The target is the bacterial putative phosphinothricin acetyltransferase YwnH.

Target sequence: MYIRDAQITDLTAIVQIYNSTISDRMATADTTPVTVESRLPWLQNRDFRYRPVWVMETTEKETVGWLSFNHFYGRPAYHHTAEISIYVAENYRRCGIGSQFLEKAIADCPQLEIKILLGFIFAHNQPSLILFKNYGFQSWGLLPQVAELDNQEKDLEILGLKIK

Starting nanobody, numbered sequentially along the chain: QVQLQESGGGLVQPGGSLRLSCAASGSPVSNLYLGWYRQAPGKQREQVATINAKGDINYADSVKGRFTISRDNAKNTVYLQMNSLKPEDTAVYYCNAIEYSKGGTVYVSWGQGTQVTVSS

The two are predicted to dock like this:
């Protein structure tokens, strides 16, 4: 498996992986599937020099996960702060894909001009919280009851990492 | 902060072997996430092999079974043993270290790189 920049031809796999996470109510705040068409501008309008989307690809050319670097809040003062999101295909979870994504993301932060990484993770998503904390992320905030999934209020945890 | 110096690169024929060394100073290698990366001309830098502080190792699929990462705590050095070399292994090889500290900060260090050329 190896990590590369996403291309337009990866969008179908990216969307399929993303949508597969909706029913478990663990990773995404979306409650209904997104479309490839709705995600085309999200990929096309991105400056890959500084805020890429990466895919994990097998030797058989199967896309099994993706990571996005996203702007935080969109104001100039936050230019060196990025939020990251990681999604792994259901059949490939617990294969170390999330760990490989985080290792490369942290290593590449200097060349991406990123000094702060943030993860926005539902407080009940223990596997993701554990994964990020294993790579030095710490809880920098808790937003109580800001999400509603299936008539239940859910907390959002903000994990942060400073890159020097 | 950790400083890294690679050595051991050179010209080798297909099927040959090389051992790369990365000498670290400023922190024990036993406390670091360490990795070898490579960059061929016109290509993006790719991960080759990593070893974490607990000794867990990962390899890129393209090198699995041919390359071995190891560390020598007494010499504060990490190695990449490269066997059965192919022309596609031609690249500049870089050592990387990630040092974790309390307080949610990590320190990322890169070496200067060492050239490996595999040609007949």
């Amino acid at each position: 498996m190896y990590i590369r920049d996403a291309q337009i031809t990866d969008l179908t796999a990216i969307v399929q992986i993303y949508n597969s996470t909706i029913s478990d109510r663990m990773a995404t705040a979306d409650t209904t599937p997104v479309t490839v068409e709705s995600r085309l501008p999200w990929l096309q309008n991105r400056d890959f020099r500084y805020r890429p989307v990466w895919v994990m690809e097998t030797t058989e050319k199967e896309t099994v996960g993706w990571l996005s670097f996203n702007h935080f809040y969109g104001r100039p003062a936050y230019h060196h702060t990025a939020e990251i999101s990681i999604y792994v295909a259901e059949n490939y979870r617990r294969c170390g894909i999330g760990s490989q994504f985080l290792e490369k993301a942290i290593a590449d932060c200097p060349q991406l001009e990123i000094k702060i990484l943030l993860g926005f993770i539902f407080a009940h998503n223990q596997p993701s919280l554990i994964l990020f904390k294993n790579y030095g992320f710490q809880s920098w905030g808790l937003l109580p009851q800001v999400a509603e999934l299936d008539n239940q209020e859910k907390d959002l945890e903000i994990l942060g990492l400073k890159i020097k | 902060q950790v400083q890294l110096q690679e050595s051991g690169g050179g010209l080798v024929q297909p099927g040959g072997s090389l051992r790369l060394s990365c000498a670290a100073s400023g922190s024990p290698v036993s406390n670091l996430y360490l990795g070898w990366y490579r960059q061929a001309p016109g290509k993006q830098r790719e991960q080759v092999a990593t070893i974490n502080a607990k000794g867990d190792i990962n390899y890129a699929d393209s090198v699995k079974g041919r390359f071995t990462i190891s560390r020598d705590n007494a010499k504060n050095t990490v190695y990449l043993q490269m066997n059965s070399l192919k022309p596609e292994d031609t690249a500049v090889y870089y050592c990387n270290a990630i040092e974790y500290s309390k307080g949610g900060t990590v320190y990322v260090s890169w070496g200067q790189g060492t050239q490996v050329t595999v040609s007949s």

All structures here are computed, so every effect on binding is a prediction rather than a measurement.

## Mutant 1

G104→Y + T105→Y edits the binder's CDR3. The backbone of G104 hydrogen-bonds to target Q138 and the K162 backbone, while T105 rests against target K162 and K164.

The pair is predicted to impair binding, so the starting design remains the parent. Y105 keeps the lysine contacts and binder T50 gains a hydrogen bond to target E103, but Y104 loses the Q138 bond. The rings seem to add bulk without useful new packing.

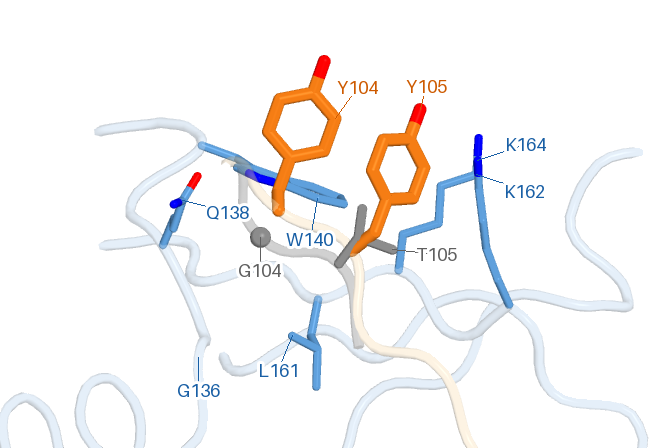
G104→Y + T105→Y near target Q138, K162 and K164, with old side chains gray, new ones orange and target residues blue. Each close-up shows one of several predicted models, with close polar atoms joined by dashes; the description keeps to bonds found in a majority of the models.

## Mutant 2

In T50→V + G104→A, the CDR2 threonine only grazes target E103, and the glycine bonds to target Q138 and K162.

Predicted affinity increases, and this becomes the parent. V50 still makes little contact, and binder Y33 leaves target Y135. A104 keeps the K162 bond and trades the Q138 bond for packing against Q138 and W140. Its methyl group probably covers surface that glycine leaves bare.

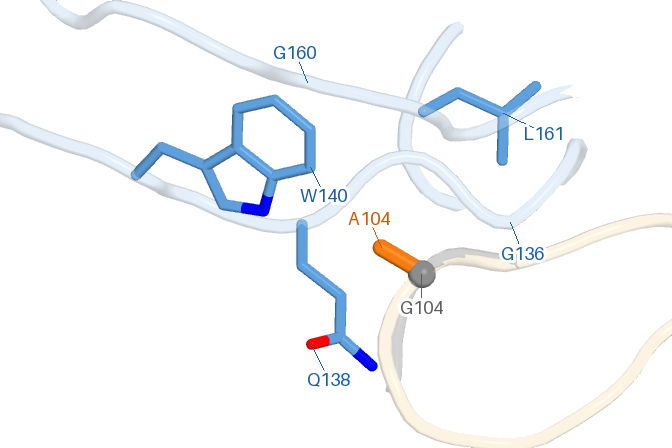
G104→A beside target Q138 and W140.

## Mutant 3

I98→S + G103→A alters CDR3, where I98 lies against the target's helical I106 and A107 and G103 brushes target Q138.

The calculation strongly disfavors this mutant and finds no reliable pose, so the parent stays. Serine may leave a hydrophobic patch uncovered, or alanine may restrict the loop.

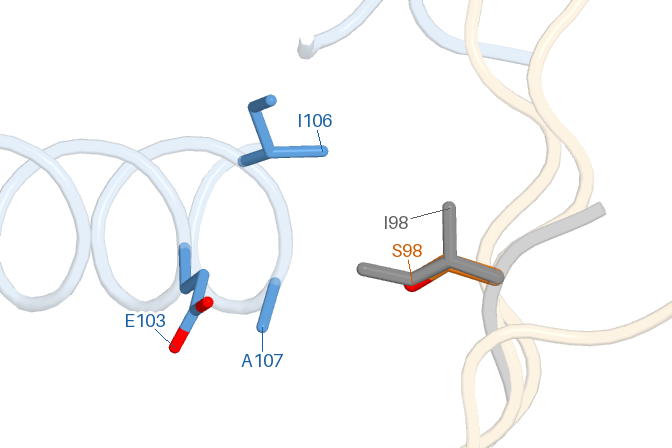
I98→S overlaid on the parent's pose, near target I106 and A107.

## Mutant 4

V106→I + Y107→W falls in the CDR3 stretch that pairs with a target strand. Binder V106 touches target L161 and I163 and forms backbone bonds with K162 and K164. Y107 leans on K164.

Predicted affinity decreases sharply, and neither edit is kept. The binder's placement becomes uncertain, perhaps because larger side chains crowd the paired backbones.

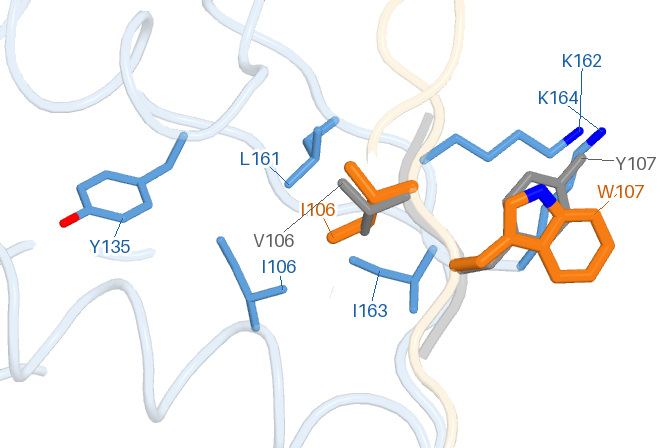
V106→I + Y107→W near target L161, K162, I163 and K164.

## Mutant 5

N96→V + Y100→M replaces a CDR3 asparagine that hardly reaches target A107 and a tyrosine that packs against target Y135.

Binding is predicted to be greatly impaired, leaving the parent in place. With no dependable pose the cause is unclear, though flexible methionine may be a poor substitute for a flat ring.

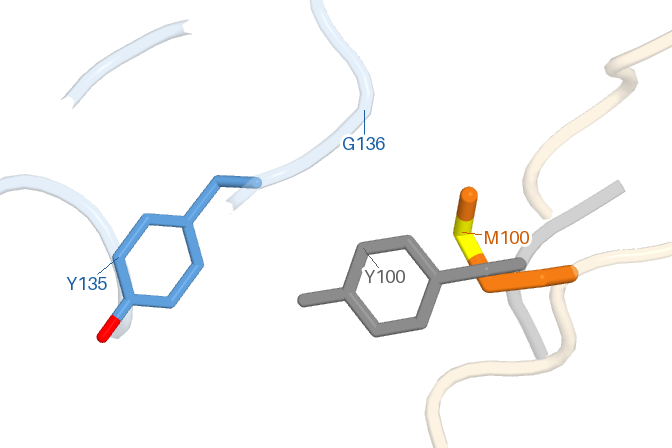
Y100→M overlaid on the parent's pose, near target Y135 and G136.

## Mutant 6

N31→S + A104→G pairs a CDR1 residue lacking stable target contact with the alanine that covers target Q138 and W140.

The mutant is disfavored by the calculation and dropped. S31 stays clear of the target, while G104 recovers the Q138 hydrogen bond but loses the packing. Taken with mutant 2, this suggests that the methyl contact is worth more than that bond.

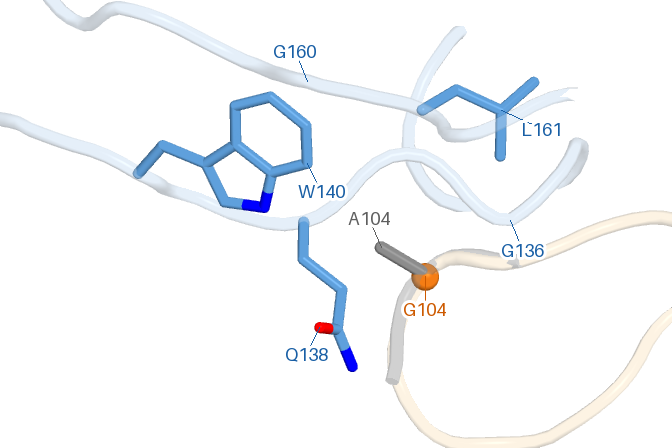
A104→G beside target Q138 and W140.

## Mutant 7

G103→A + A104→V enlarges neighboring CDR3 residues. G103 skims target Q138, and A104 contacts Q138, W140 and the K162 backbone.

Predicted affinity decreases steeply, so the parent stands. No convincing complex emerges. Branched valine may fit badly, but G103→A also appears in mutant 3, so the loop may need glycine's flexibility.

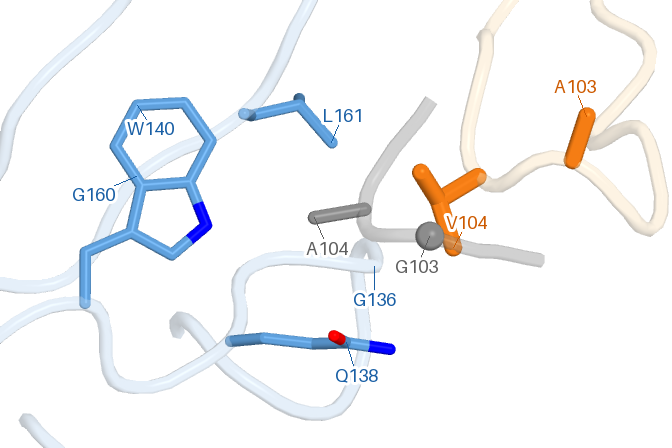
G103→A + A104→V overlaid on the parent's pose, near target Q138 and W140.

## Mutant 8

V106→W + V108→T changes both valines of the binder's pairing strand. V106 meets target L161 and I163. V108 sits against target I106, A107 and P110, with a backbone bond to K164.

This pair is heavily disfavored and discarded. The pose is unresolved. Tryptophan could be too large, and threonine brings a hydroxyl to a nonpolar surface.

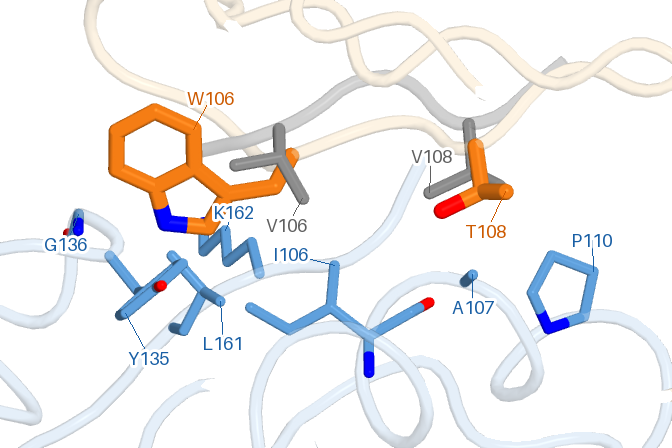
V106→W + V108→T overlaid on the parent's pose, near target I106, P110 and L161.

## Mutant 9

Y33→F + T105→V removes a hydroxyl at each site. Y33, in CDR1, packs against and hydrogen-bonds to target E103, while T105 lies along target K162 and K164.

The edits are predicted to impair binding severely and are not retained. No trustworthy pose remains. Either hydroxyl could matter among these charged residues, and the pair cannot tell us which.

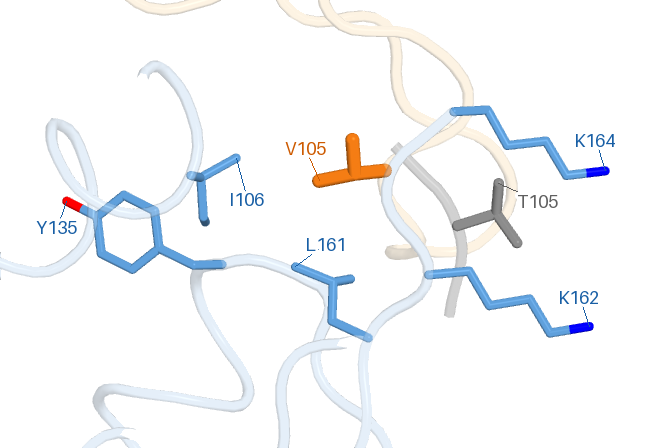
T105→V overlaid on the parent's pose, near target K162 and K164.

## Mutant 10

A104→W + V108→L adds bulk at both ends of the pairing strand. The alanine touches target Q138 and W140, and the valine target I106, A107 and P110.

A large decrease in predicted affinity leaves the parent unchanged. The model cannot settle on a pose, which suggests that shape matters here as well as hydrophobicity.

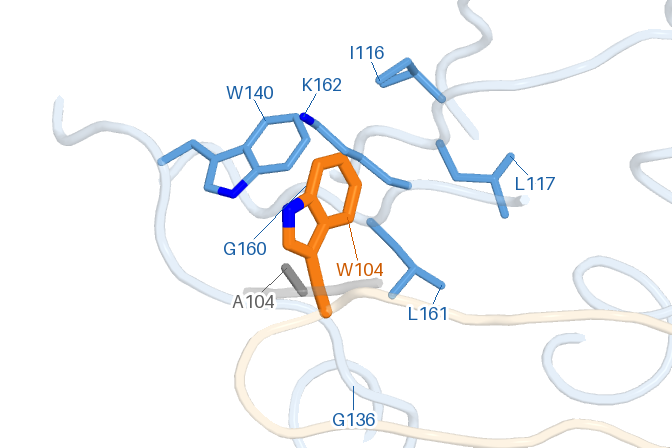
A104→W overlaid on the parent's pose, near target W140, L161 and K162.

## Mutant 11

A104→R + V108→K places positive charges at the same sites, which face target Q138 and W140 and the patch around target P110.

The calculation strongly disfavors the pair, and it is set aside. The binding mode is uncertain. Long cationic side chains probably suit neither the nonpolar contacts nor the nearby target K162 and K164.

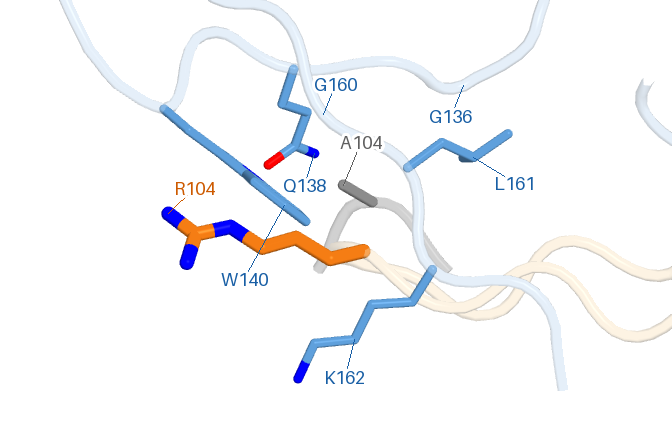
A104→R overlaid on the parent's pose, near target Q138, W140 and K162.

## Mutant 12

V50→T + V106→A restores the CDR2 threonine and shortens a CDR3 valine. V50 scarcely meets target E103, while V106 packs against target L161 and I163.

These edits are predicted to improve binding, and both pass to the new parent. A106 loses I163 but keeps L161 and the backbone bonds to K162 and K164. T50 remains marginal, binder Y100 gains target I106, and Y33 releases E103. A smaller residue 106 may let the loop settle closer, consistent with mutants 4 and 8, though neither edit is tested alone.

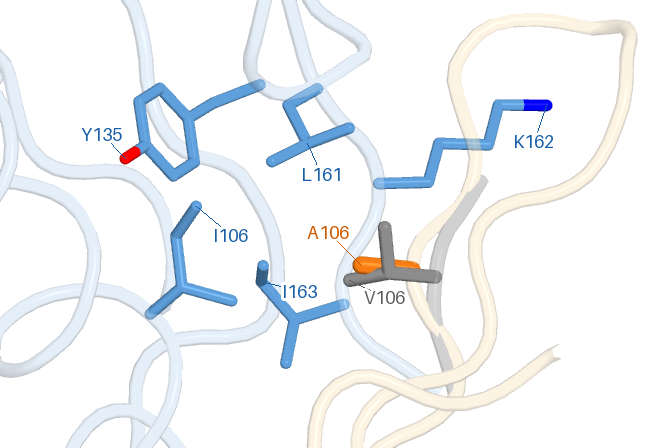
V106→A near target L161, K162 and I163.

## Mutant 13

A104→S + V108→T introduces hydroxyls where the binder packs against target Q138 and W140 and against target I106, A107 and P110.

Predicted affinity decreases greatly, and the parent is retained. S104 preserves its packing and adds a hydrogen bond to W140. T108 adds a bond to the K164 backbone but loses its packing, and framework Q44 loses its bond to the backbone of target D5. The new hydrogen bonds apparently cannot repay the lost hydrophobic contact.

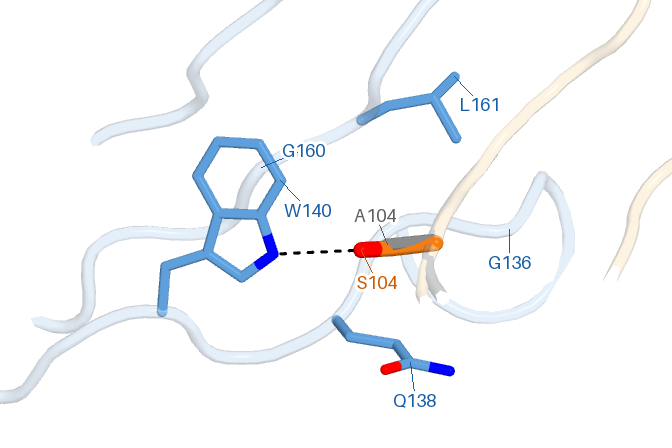
A104→S beside target Q138 and W140.

## Mutant 14

I98→L + A106→R edits the isoleucine on target I106 and A107 and the alanine beside target L161.

The mutant is strongly disfavored and goes no further. It has no credible pose. Arginine may crowd position 106, as other large residues seem to, and leucine's different branching could also cost contact.

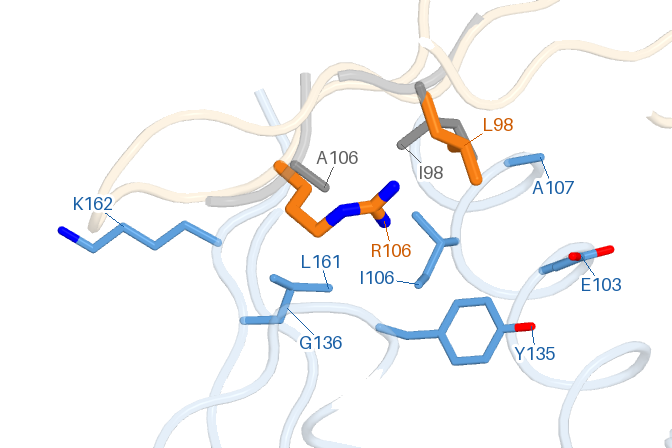
I98→L + A106→R overlaid on the parent's pose, near target I106, A107 and L161.

## Mutant 15

With A104→P + Y107→I, the residues replaced are an alanine that touches target W140 and Q138 and bonds to the K162 backbone, and a tyrosine resting on target K164.

Binding is predicted to be badly impaired, so the parent holds. No clear pose is found. Proline restricts the backbone and lacks an amide hydrogen, which could disturb strand pairing, while isoleucine removes the ring beside K164.

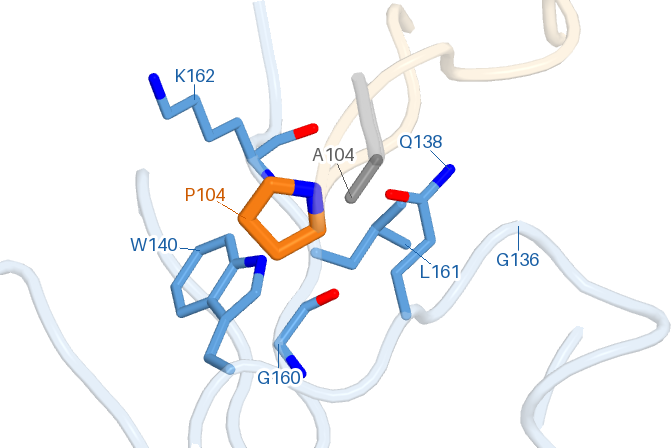
A104→P overlaid on the parent's pose, near target W140 and K162.

## Mutant 16

Y33→L + Y100→F replaces two binder tyrosines. Y33 now only brushes target N134 and Y135, whereas Y100 packs against target I106, Y135 and G136.

The calculation favors this mutant, and both edits are kept. L33 packs against target E103 and Y135, and F100 preserves the tyrosine's contacts. Leucine probably fits its site more closely, and the hydroxyl at 100 seems dispensable, though their contributions cannot be separated.

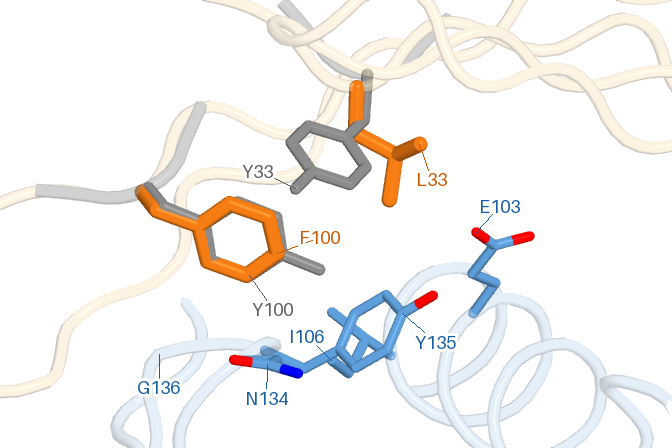
Y33→L + Y100→F near target E103, I106 and Y135.

## What the predictions favor

The best design overall is mutant 16, which differs from the start by Y33→L + Y100→F + G104→A + V106→A. Its modelled interface is confident, and its predicted binding is far better than that of the start.

Final sequence: QVQLQESGGGLVQPGGSLRLSCAASGSPVSNLLLGWYRQAPGKQREQVATINAKGDINYADSVKGRFTISRDNAKNTVYLQMNSLKPEDTAVYYCNAIEFSKGATAYVSWGQGTQVTVSS

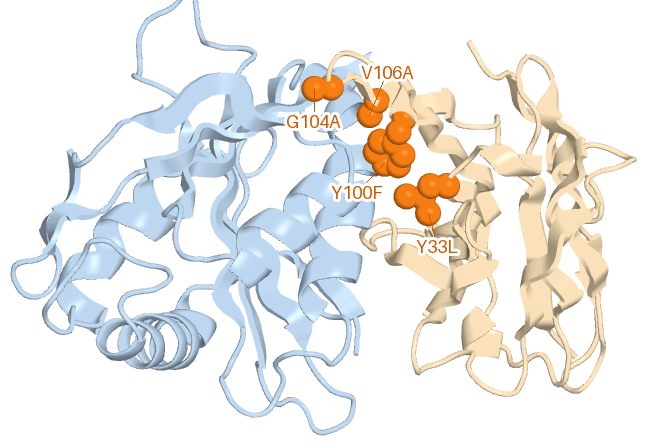
The final complex, with the target pale blue, the binder pale orange and side chains that differ from the start as orange spheres.

The predictions favor a CDR3 whose backbone pairs with target K162 and K164 through binder positions 104, 106 and 108. Alanine suits 104, against Q138 and W140, and 106, against L161. T105 and Y107 lie along the lysines.

Beside this strand, the target's I106, A107, P110 and Y135 appear to want well-fitted nonpolar partners: leucine at binder position 33, isoleucine at 98, an aromatic ring at 100 and valine at 108. In the final model, binder T50 hydrogen-bonds to target E103. The unedited framework adds Q44 to target D5, R45 to D108 and Q111, D61 to M1, and W110 to A107.

Because all edits come in pairs, the cautions are inferences. The calculations argue against bulk or positive charge at binder positions 104 and 106, proline at 104, polar or longer side chains at 108, and replacing G103 or I98. An extra hydrogen bond is unlikely to help if it comes at the cost of close packing.